# Designing a nanobody against nitrogen regulatory protein P-II

A lone tyrosine marks this site on cyanobacterial nitrogen regulatory protein P-II. It sits in a loop leading into a strand, beside a helix bearing leucines and acidic side chains.

Target sequence: MFESPHPSLQTVKKVDIIVSHALLEETLSVLDVVGVSGYTVLGNASGKGDRGLSRDDLDCDYSGNYIMTVCNSDEQLNRLIDKIQPFLKKAGGIFVVTTAQWLTH

Starting nanobody: QVQLQESGGGLVMTGGSLRLSCAVSGRTSYILAVAWFRQAPGKEREFVSGMMLHGSRTYSADSVKDRFTISRDKTKNTVYLQMNSLKPEDTAVYYCAADNMYSKPRFQDANAYQYWGQGTQVTVSS

The two are predicted to dock like this:
Amino acid sequence: MFESPHPSLQTVKKVDIIVSHALLEETLSVLDVVGVSGYTVLGNASGKGDRGLSRDDLDCDYSGNYIMTVCNSDEQLNRLIDKIQPFLKKAGGIFVVTTAQWLTH
Amino acid sequence: QVQLQESGGGLVMTGGSLRLSCAVSGRTSYILAVAWFRQAPGKEREFVSGMMLHGSRTYSADSVKDRFTISRDKTKNTVYLQMNSLKPEDTAVYYCAADNMYSKPRFQDANAYQYWGQGTQVTVSS
Repeated sequence: MFESPHPSLQTVKKVDIIVSHALLEETLSVLDVVGVSGYTVLGNASGKGDRGLSRDDLDCDYSGNYIMTVCNSDEQLNRLIDKIQPFLKKAGGIFVVTTAQWLTH
Repeated sequence: QVQLQESGGGLVMTGGSLRLSCAVSGRTSYILAVAWFRQAPGKEREFVSGMMLHGSRTYSADSVKDRFTISRDKTKNTVYLQMNSLKPEDTAVYYCAADNMYSKPRFQDANAYQYWGQGTQVTVSS
């Protein structure tokens, strides 16, 4: 990776989460407890995961939600992983961590 | 593709109550967030109250949080704003807004919302 050339860019851990609709409230509660600075949720997300396909279908129980957040420290990231991993083991889902640069403002 | 229609505005005395309705129609399965904003003459549009449709999360501006309650009727695709203990400073055009995303802390930013109603006037007299 190249060094950041702009003082307003900061290196962070971007976290992308996909969980079933049934787990949305619990996942957001974990983010609140961990103290992330913010997050974004998409209402309807379709995809393929380790528990099957998610679809936007009125008769389907497999609707998913995409959540993006940012962790500013390894300690915060580790707490998030520790709290969310049991949900993923039980119900499936996606948790991806990417090193990224965040524009401060 | 998504249409919002506000209703329930009108003239009311200080201390009175009104309930605003926002009927949501069209391709509503994509909508995650609904919020109320208001704009008084000569002022910027400001956040009043909002909710996430697929959960229990609601949020209100500090100035109204003990007087206004947002709720929904899932069977009618309708979101309500119950306004109690109204004051003259609550006089404004009230707008319903909706989006397919919910972002903390951006849920209070009008620019976070793609769909808007035409507004309903609320006038609180002394």

All structures and binding outcomes here are computed, and none has been tested experimentally. Numbering is sequential along each chain. Each candidate modifies the incumbent, the best design so far, in its binding loops, CDR1 to CDR3.

1. Should methionine 52 to isoleucine with histidine 54 to tyrosine be avoided? Not necessarily; predicted binding is about the same, so the incumbent stays. In CDR2, Tyr54 gains packing against target His21 and Asn65, while Ile52 largely gives up methionine's contact with target Leu24 and Leu28. Gain and loss may cancel.

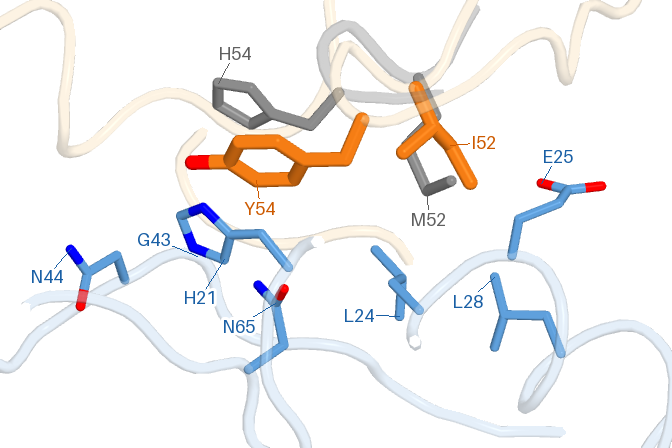
Histidine 54 to tyrosine and methionine 52 to isoleucine, old side chains gray and new orange, with target His21, Leu24, Leu28 and Asn65 blue. The close-ups each come from a single predicted structure, whose polar contacts are dashed; the text goes by what most predictions agree on, which may be fewer bonds.

2. Do serine 29 to isoleucine, arginine 57 to glycine and tyrosine 102 to tryptophan tighten or loosen binding? They are predicted to loosen it greatly, leaving no reliable placement. Glycine cannot reproduce Arg57's salt bridges to target Glu25 and Asp32, a plausible contributor.

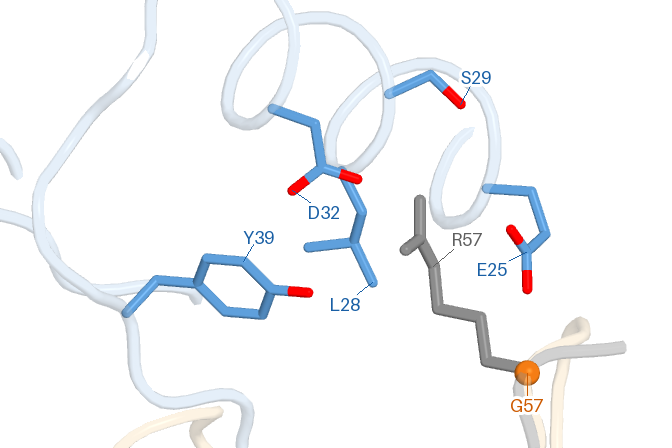
Arginine 57 to glycine, overlaid on the earlier pose near target Glu25 and Asp32.

3. Are methionine 101 to valine and tyrosine 102 to phenylalanine worth making? Probably; a gain is predicted, and this becomes the incumbent. In CDR3, Val101 still rests against target Leu42, while Phe102 keeps the packing against target Tyr39 and the backbone hydrogen bond to Val41. The hydroxyl therefore seems dispensable. Binder Arg57 adds a bond to target Glu25's backbone, but the substituted residues' own contacts do not explain the gain.

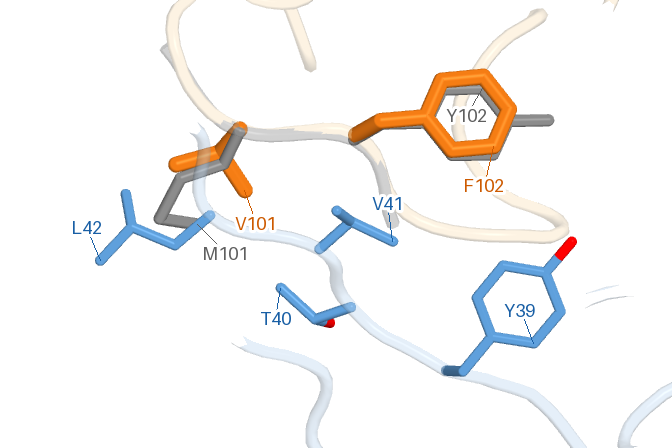
Tyrosine 102 to phenylalanine and methionine 101 to valine beside target Tyr39 through Leu42.

4. Are tyrosine 30 to lysine, isoleucine 31 to leucine, leucine 32 to tyrosine and serine 103 to leucine deleterious together? Yes, severely in the model, which finds no convincing complex. Tyrosine may be too bulky where Leu32 meets target Val41 and Gly43, and Leu103 cannot supply serine's hydrogen bond to target Thr40.

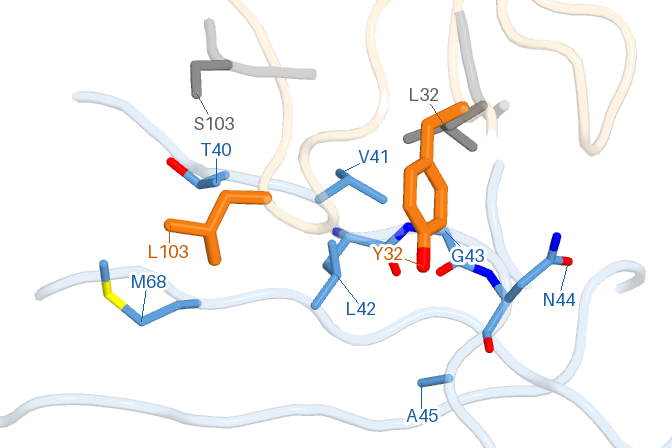
Leucine 32 to tyrosine and serine 103 to leucine, overlaid on the earlier pose near target Thr40, Val41 and Gly43.

5. Is the binder improved by tyrosine 30 to glycine, serine 103 to aspartate and lysine 104 to serine? It appears not; predicted binding worsens. Position 103 loses its hydrogen bond to target Thr40. Position 104 loses its salt bridge to target Asp32 but adds a bond to Tyr39's backbone. No single substitution can be blamed.

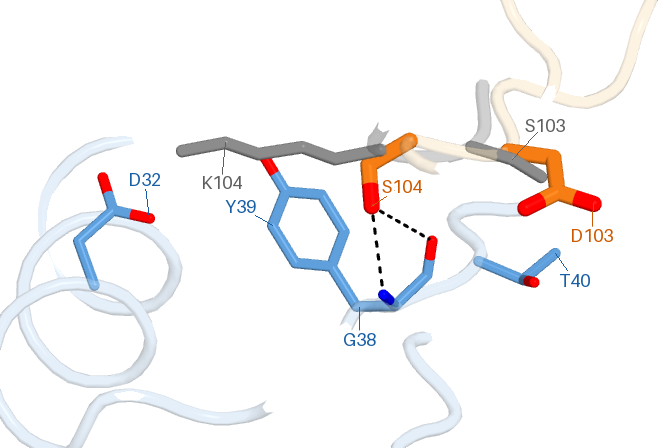
Lysine 104 to serine and serine 103 to aspartate beside target Asp32, Tyr39 and Thr40.

6. Should the combination of glycine 55 to asparagine, serine 56 to lysine, asparagine 100 to serine and serine 103 to aspartate be avoided? Yes, predicted binding drops sharply, and the pose is uncertain. The incumbent's Asn100 lies against target Gly43 and bonds to its backbone, a fit that shorter serine may not match.

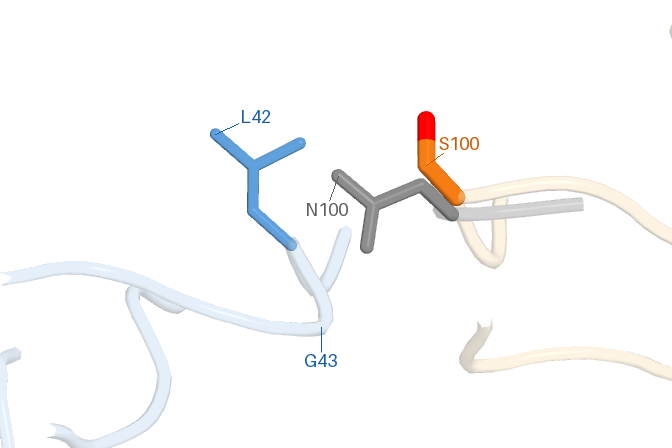
Asparagine 100 to serine beside target Leu42 and Gly43.

7. Is binding tighter or looser with serine 29 to tyrosine, serine 56 to histidine, phenylalanine 102 to serine and lysine 104 to tyrosine? Far looser, by prediction, with no dependable docking. Removing the Phe102 ring from beside target Tyr39 may contribute.

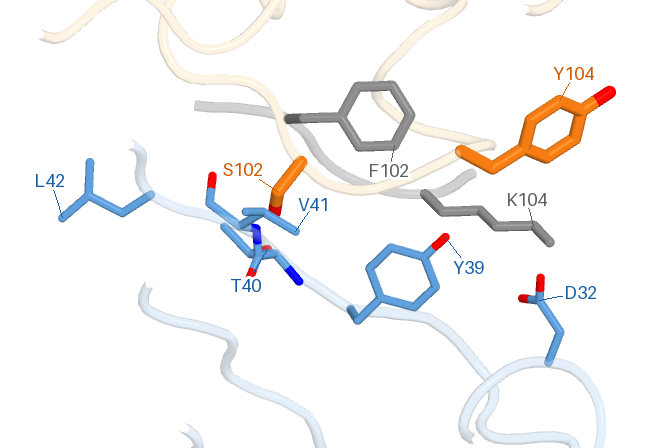
Phenylalanine 102 to serine and lysine 104 to tyrosine, overlaid on the earlier pose near target Asp32 and Tyr39.

8. Is it worth combining tyrosine 30 to glycine, serine 103 to aspartate and proline 105 to asparagine? Probably not; predicted binding falls steeply, without a trustworthy structure. Ser103 bonds to target Thr40 in the incumbent, but Tyr30 and Pro105 only graze the target. These contacts do not explain so large a loss.

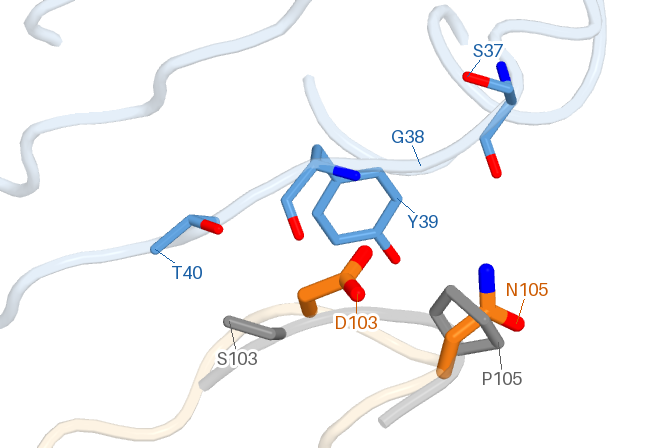
Serine 103 to aspartate and proline 105 to asparagine, overlaid on the earlier pose near target Ser37 and Thr40.

9. Are leucine 32 to glycine, histidine 54 to threonine, glycine 55 to asparagine and arginine 57 to lysine deleterious? Yes, the predicted loss is large and the placement unresolved. Glycine removes the side chain touching target Val41. Lysine keeps Arg57's charge but may not reproduce its bonds to target Glu25, Ser29 and Asp32.

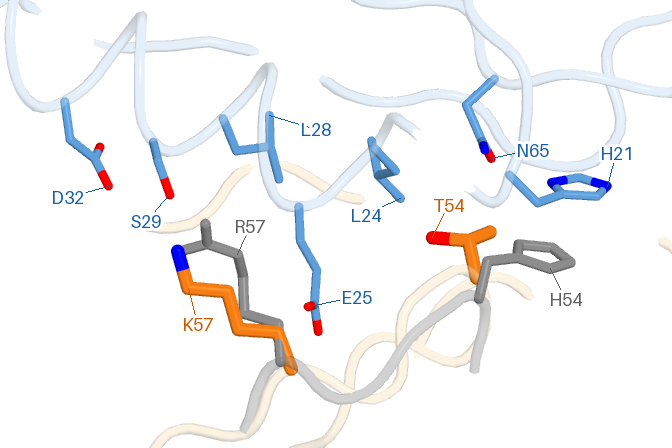
Arginine 57 to lysine and histidine 54 to threonine, overlaid on the earlier pose near target His21, Glu25 and Asp32.

10. Do serine 56 to aspartate and lysine 104 to serine improve the binder? Apparently not; modelled binding weakens. Ser104 keeps the backbone pairing with target Tyr39 but loses the bridge to Asp32. Asp56 loses serine's faint contact with target Glu25, perhaps through charge repulsion.

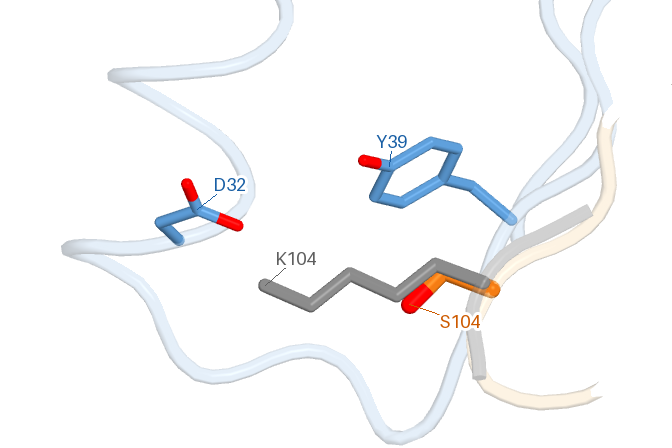
Lysine 104 to serine beside target Asp32 and Tyr39.

11. Should isoleucine 31 to valine, arginine 57 to tyrosine, tyrosine 59 to leucine and phenylalanine 102 to aspartate be avoided together? Yes, predicted binding plunges, and no credible pose emerges. Likely costs include removing Arg57's charge near target Asp32 and replacing the ring against target Tyr39 with a small acid.

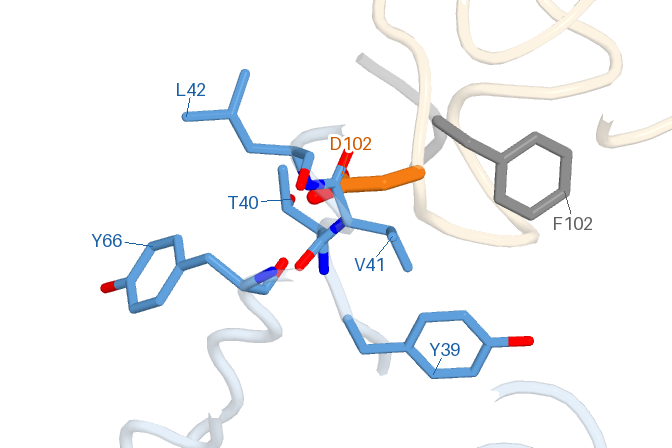
Phenylalanine 102 to aspartate, overlaid on the earlier pose near target Tyr39 and Val41.

12. Do serine 56 to glycine and tyrosine 59 to glycine make binding tighter or looser? Much looser in the model, which cannot place the binder reliably. The original residues only brush target Glu25 and Tyr39, so contacts explain little. Added glycines may make CDR2 too flexible.

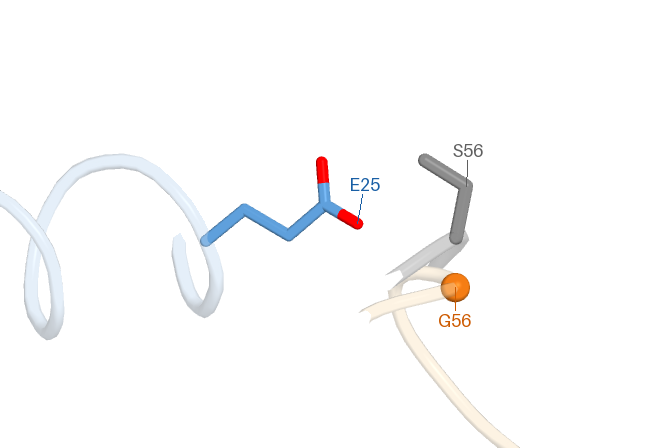
Serine 56 to glycine, overlaid on the earlier pose near target Glu25.

13. Are serine 29 to phenylalanine, histidine 54 to glutamine, glycine 55 to histidine and arginine 57 to asparagine worthwhile? Probably not; a large loss is predicted, with the pose in doubt. Short, neutral asparagine seems poorly suited to Arg57's role of lying across target Glu25 and Leu28 while pairing with Asp32.

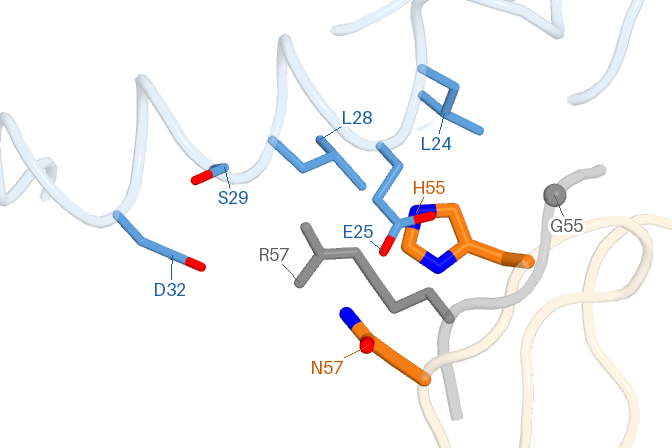
Arginine 57 to asparagine and glycine 55 to histidine beside target Glu25, Leu28 and Asp32.

14. Is leucine 32 to histidine with tyrosine 59 to leucine deleterious? Yes, computed binding is far worse, with no well-defined complex. Polar histidine may suit the contact with target Val41 and Gly43 poorly, though losing the binder's Tyr59 ring could also matter.

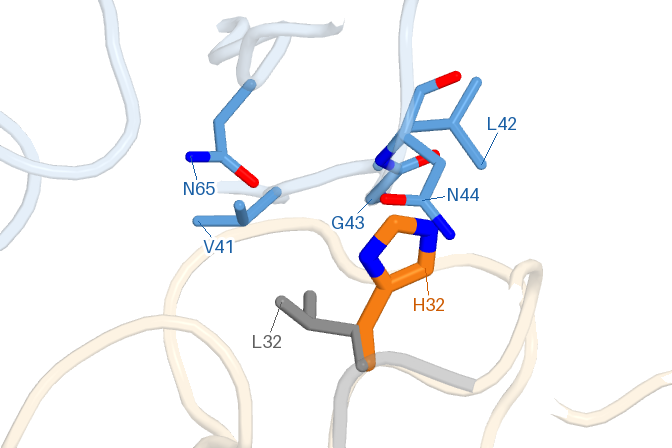
Leucine 32 to histidine, overlaid on the earlier pose near target Val41 and Gly43.

15. Is the binder improved by arginine 57 to glutamine, tyrosine 59 to arginine and serine 103 to glutamate? It appears not; predicted binding worsens greatly, and docking is unreliable. Glutamine cannot form Arg57's salt bridge to target Asp32, and an arginine at 59 does not seem to compensate.

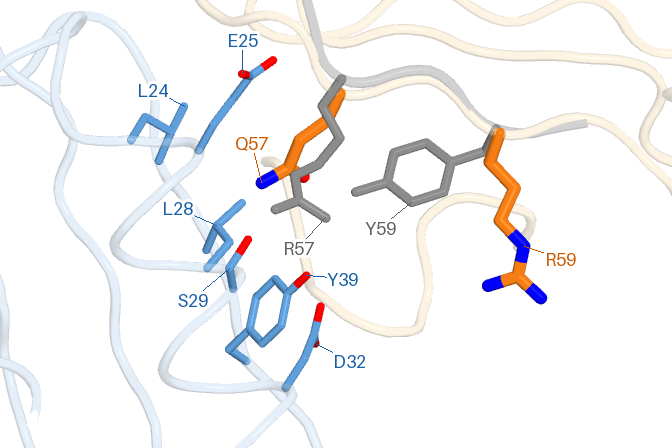
Arginine 57 to glutamine and tyrosine 59 to arginine, overlaid on the earlier pose near target Asp32 and Tyr39.

16. Should one avoid combining tyrosine 59 to phenylalanine, asparagine 100 to glutamine, valine 101 to isoleucine and lysine 104 to arginine? Yes, predicted binding drops. Ile101 still meets target Leu42 and Arg104 still pairs with target Asp32, but Gln100 loses the hydrogen bonds to target Gly43. Its extra length may disturb the backbone fit.

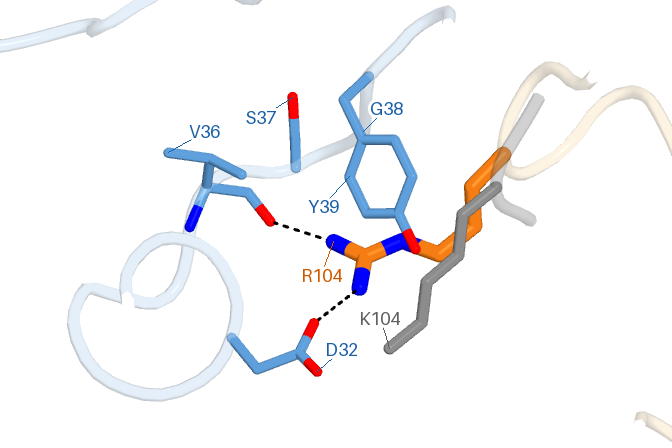
Lysine 104 to arginine beside target Asp32, Val36 and Tyr39.

17. Does binding tighten or loosen with serine 56 to aspartate, asparagine 100 to lysine and lysine 104 to serine? It is predicted to loosen. As in candidate 10, position 104 loses its bridge to target Asp32. Here binder positions 100 and 32 also lose their hold on target Gly43.

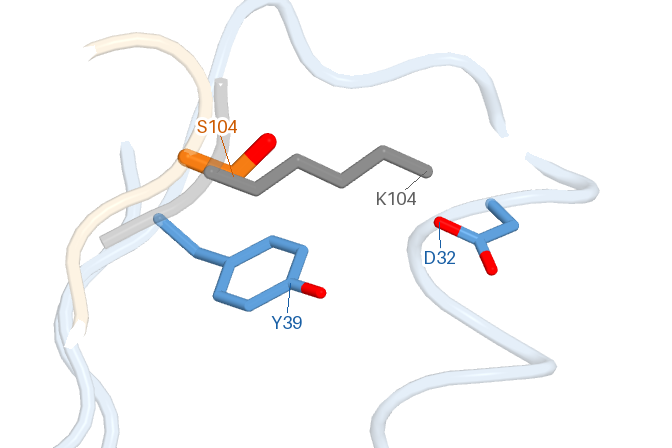
Lysine 104 to serine with target Asp32 and Tyr39.

18. Are tyrosine 30 to glycine, leucine 32 to isoleucine, lysine 104 to serine and proline 105 to asparagine worth making? Probably; predicted binding improves, and all four pass into the new incumbent. Ile32 retains the packing against target Val41 and Gly43. Ser104 trades the bridge to target Asp32 for another bond to Tyr39's backbone. Binder Arg57 now hydrogen-bonds to target Tyr39 instead of Glu25 and Ser29, while Gly30 and Asn105 make only glancing contacts. All but Ile32 also occur in losing candidates, so context seems to matter.

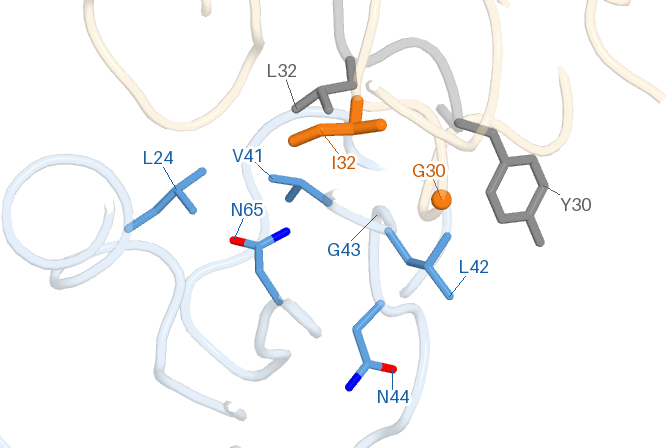
Leucine 32 to isoleucine and tyrosine 30 to glycine beside target Val41, Gly43 and Asn44.

19. Are alanine 33 to methionine, histidine 54 to asparagine and serine 103 to aspartate deleterious? No, together they are predicted to be advantageous, and all are kept. Asn54 exchanges packing against target His21 for a bond to Gly43's backbone. Asp103 restores the bond to target Thr40 that Ser103 lacks in the incumbent. Binder Asn105 gains a bond to target Ser37's backbone, and Phe102 replaces Ile32 against target Val41. Met33 makes no lasting target contact, so any contribution is presumably indirect.

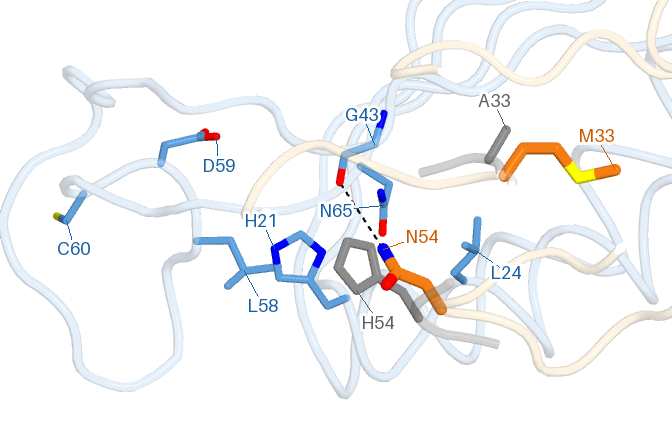
Histidine 54 to asparagine and alanine 33 to methionine with target His21, Gly43 and Asn65.

Candidate 19 is the best overall, predicted to bind far better than the start, with moderate confidence in its modelled interface.

Final sequence: QVQLQESGGGLVMTGGSLRLSCAVSGRTSGIIMVAWFRQAPGKEREFVSGMMLNGSRTYSADSVKDRFTISRDKTKNTVYLQMNSLKPEDTAVYYCAADNVFDSNRFQDANAYQYWGQGTQVTVSS

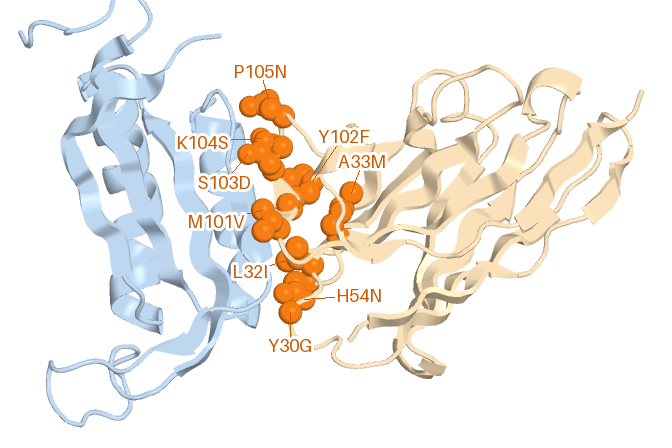
The final complex, target pale blue and binder pale orange, with side chains that differ from the start as orange spheres.

The predictions favor a CDR3 that pairs backbone to backbone with the target, joining binder positions 100, 102 and 104 to target Gly43, Val41 and Tyr39. They favor asparagine at 100, a hydrophobic residue such as valine at 101 against target Leu42, and phenylalanine at 102 against target Tyr39. Small hydrogen-bonding side chains suit 103 to 105, though only in some combinations, and 104 need not be positive.

In the binder's other loops, the predictions favor Arg57 against the target's acidic helix, Met52 against target Leu28, and both a branched aliphatic residue at 32 and asparagine at 54 beside target Gly43. They disfavor replacing Arg57, Tyr59 or Asn100, altering Gly55 or Ser56, putting serine or aspartate at 102, and putting glycine or a ring at 32. Every candidate combines substitutions, so these preferences are inferences from recurring patterns.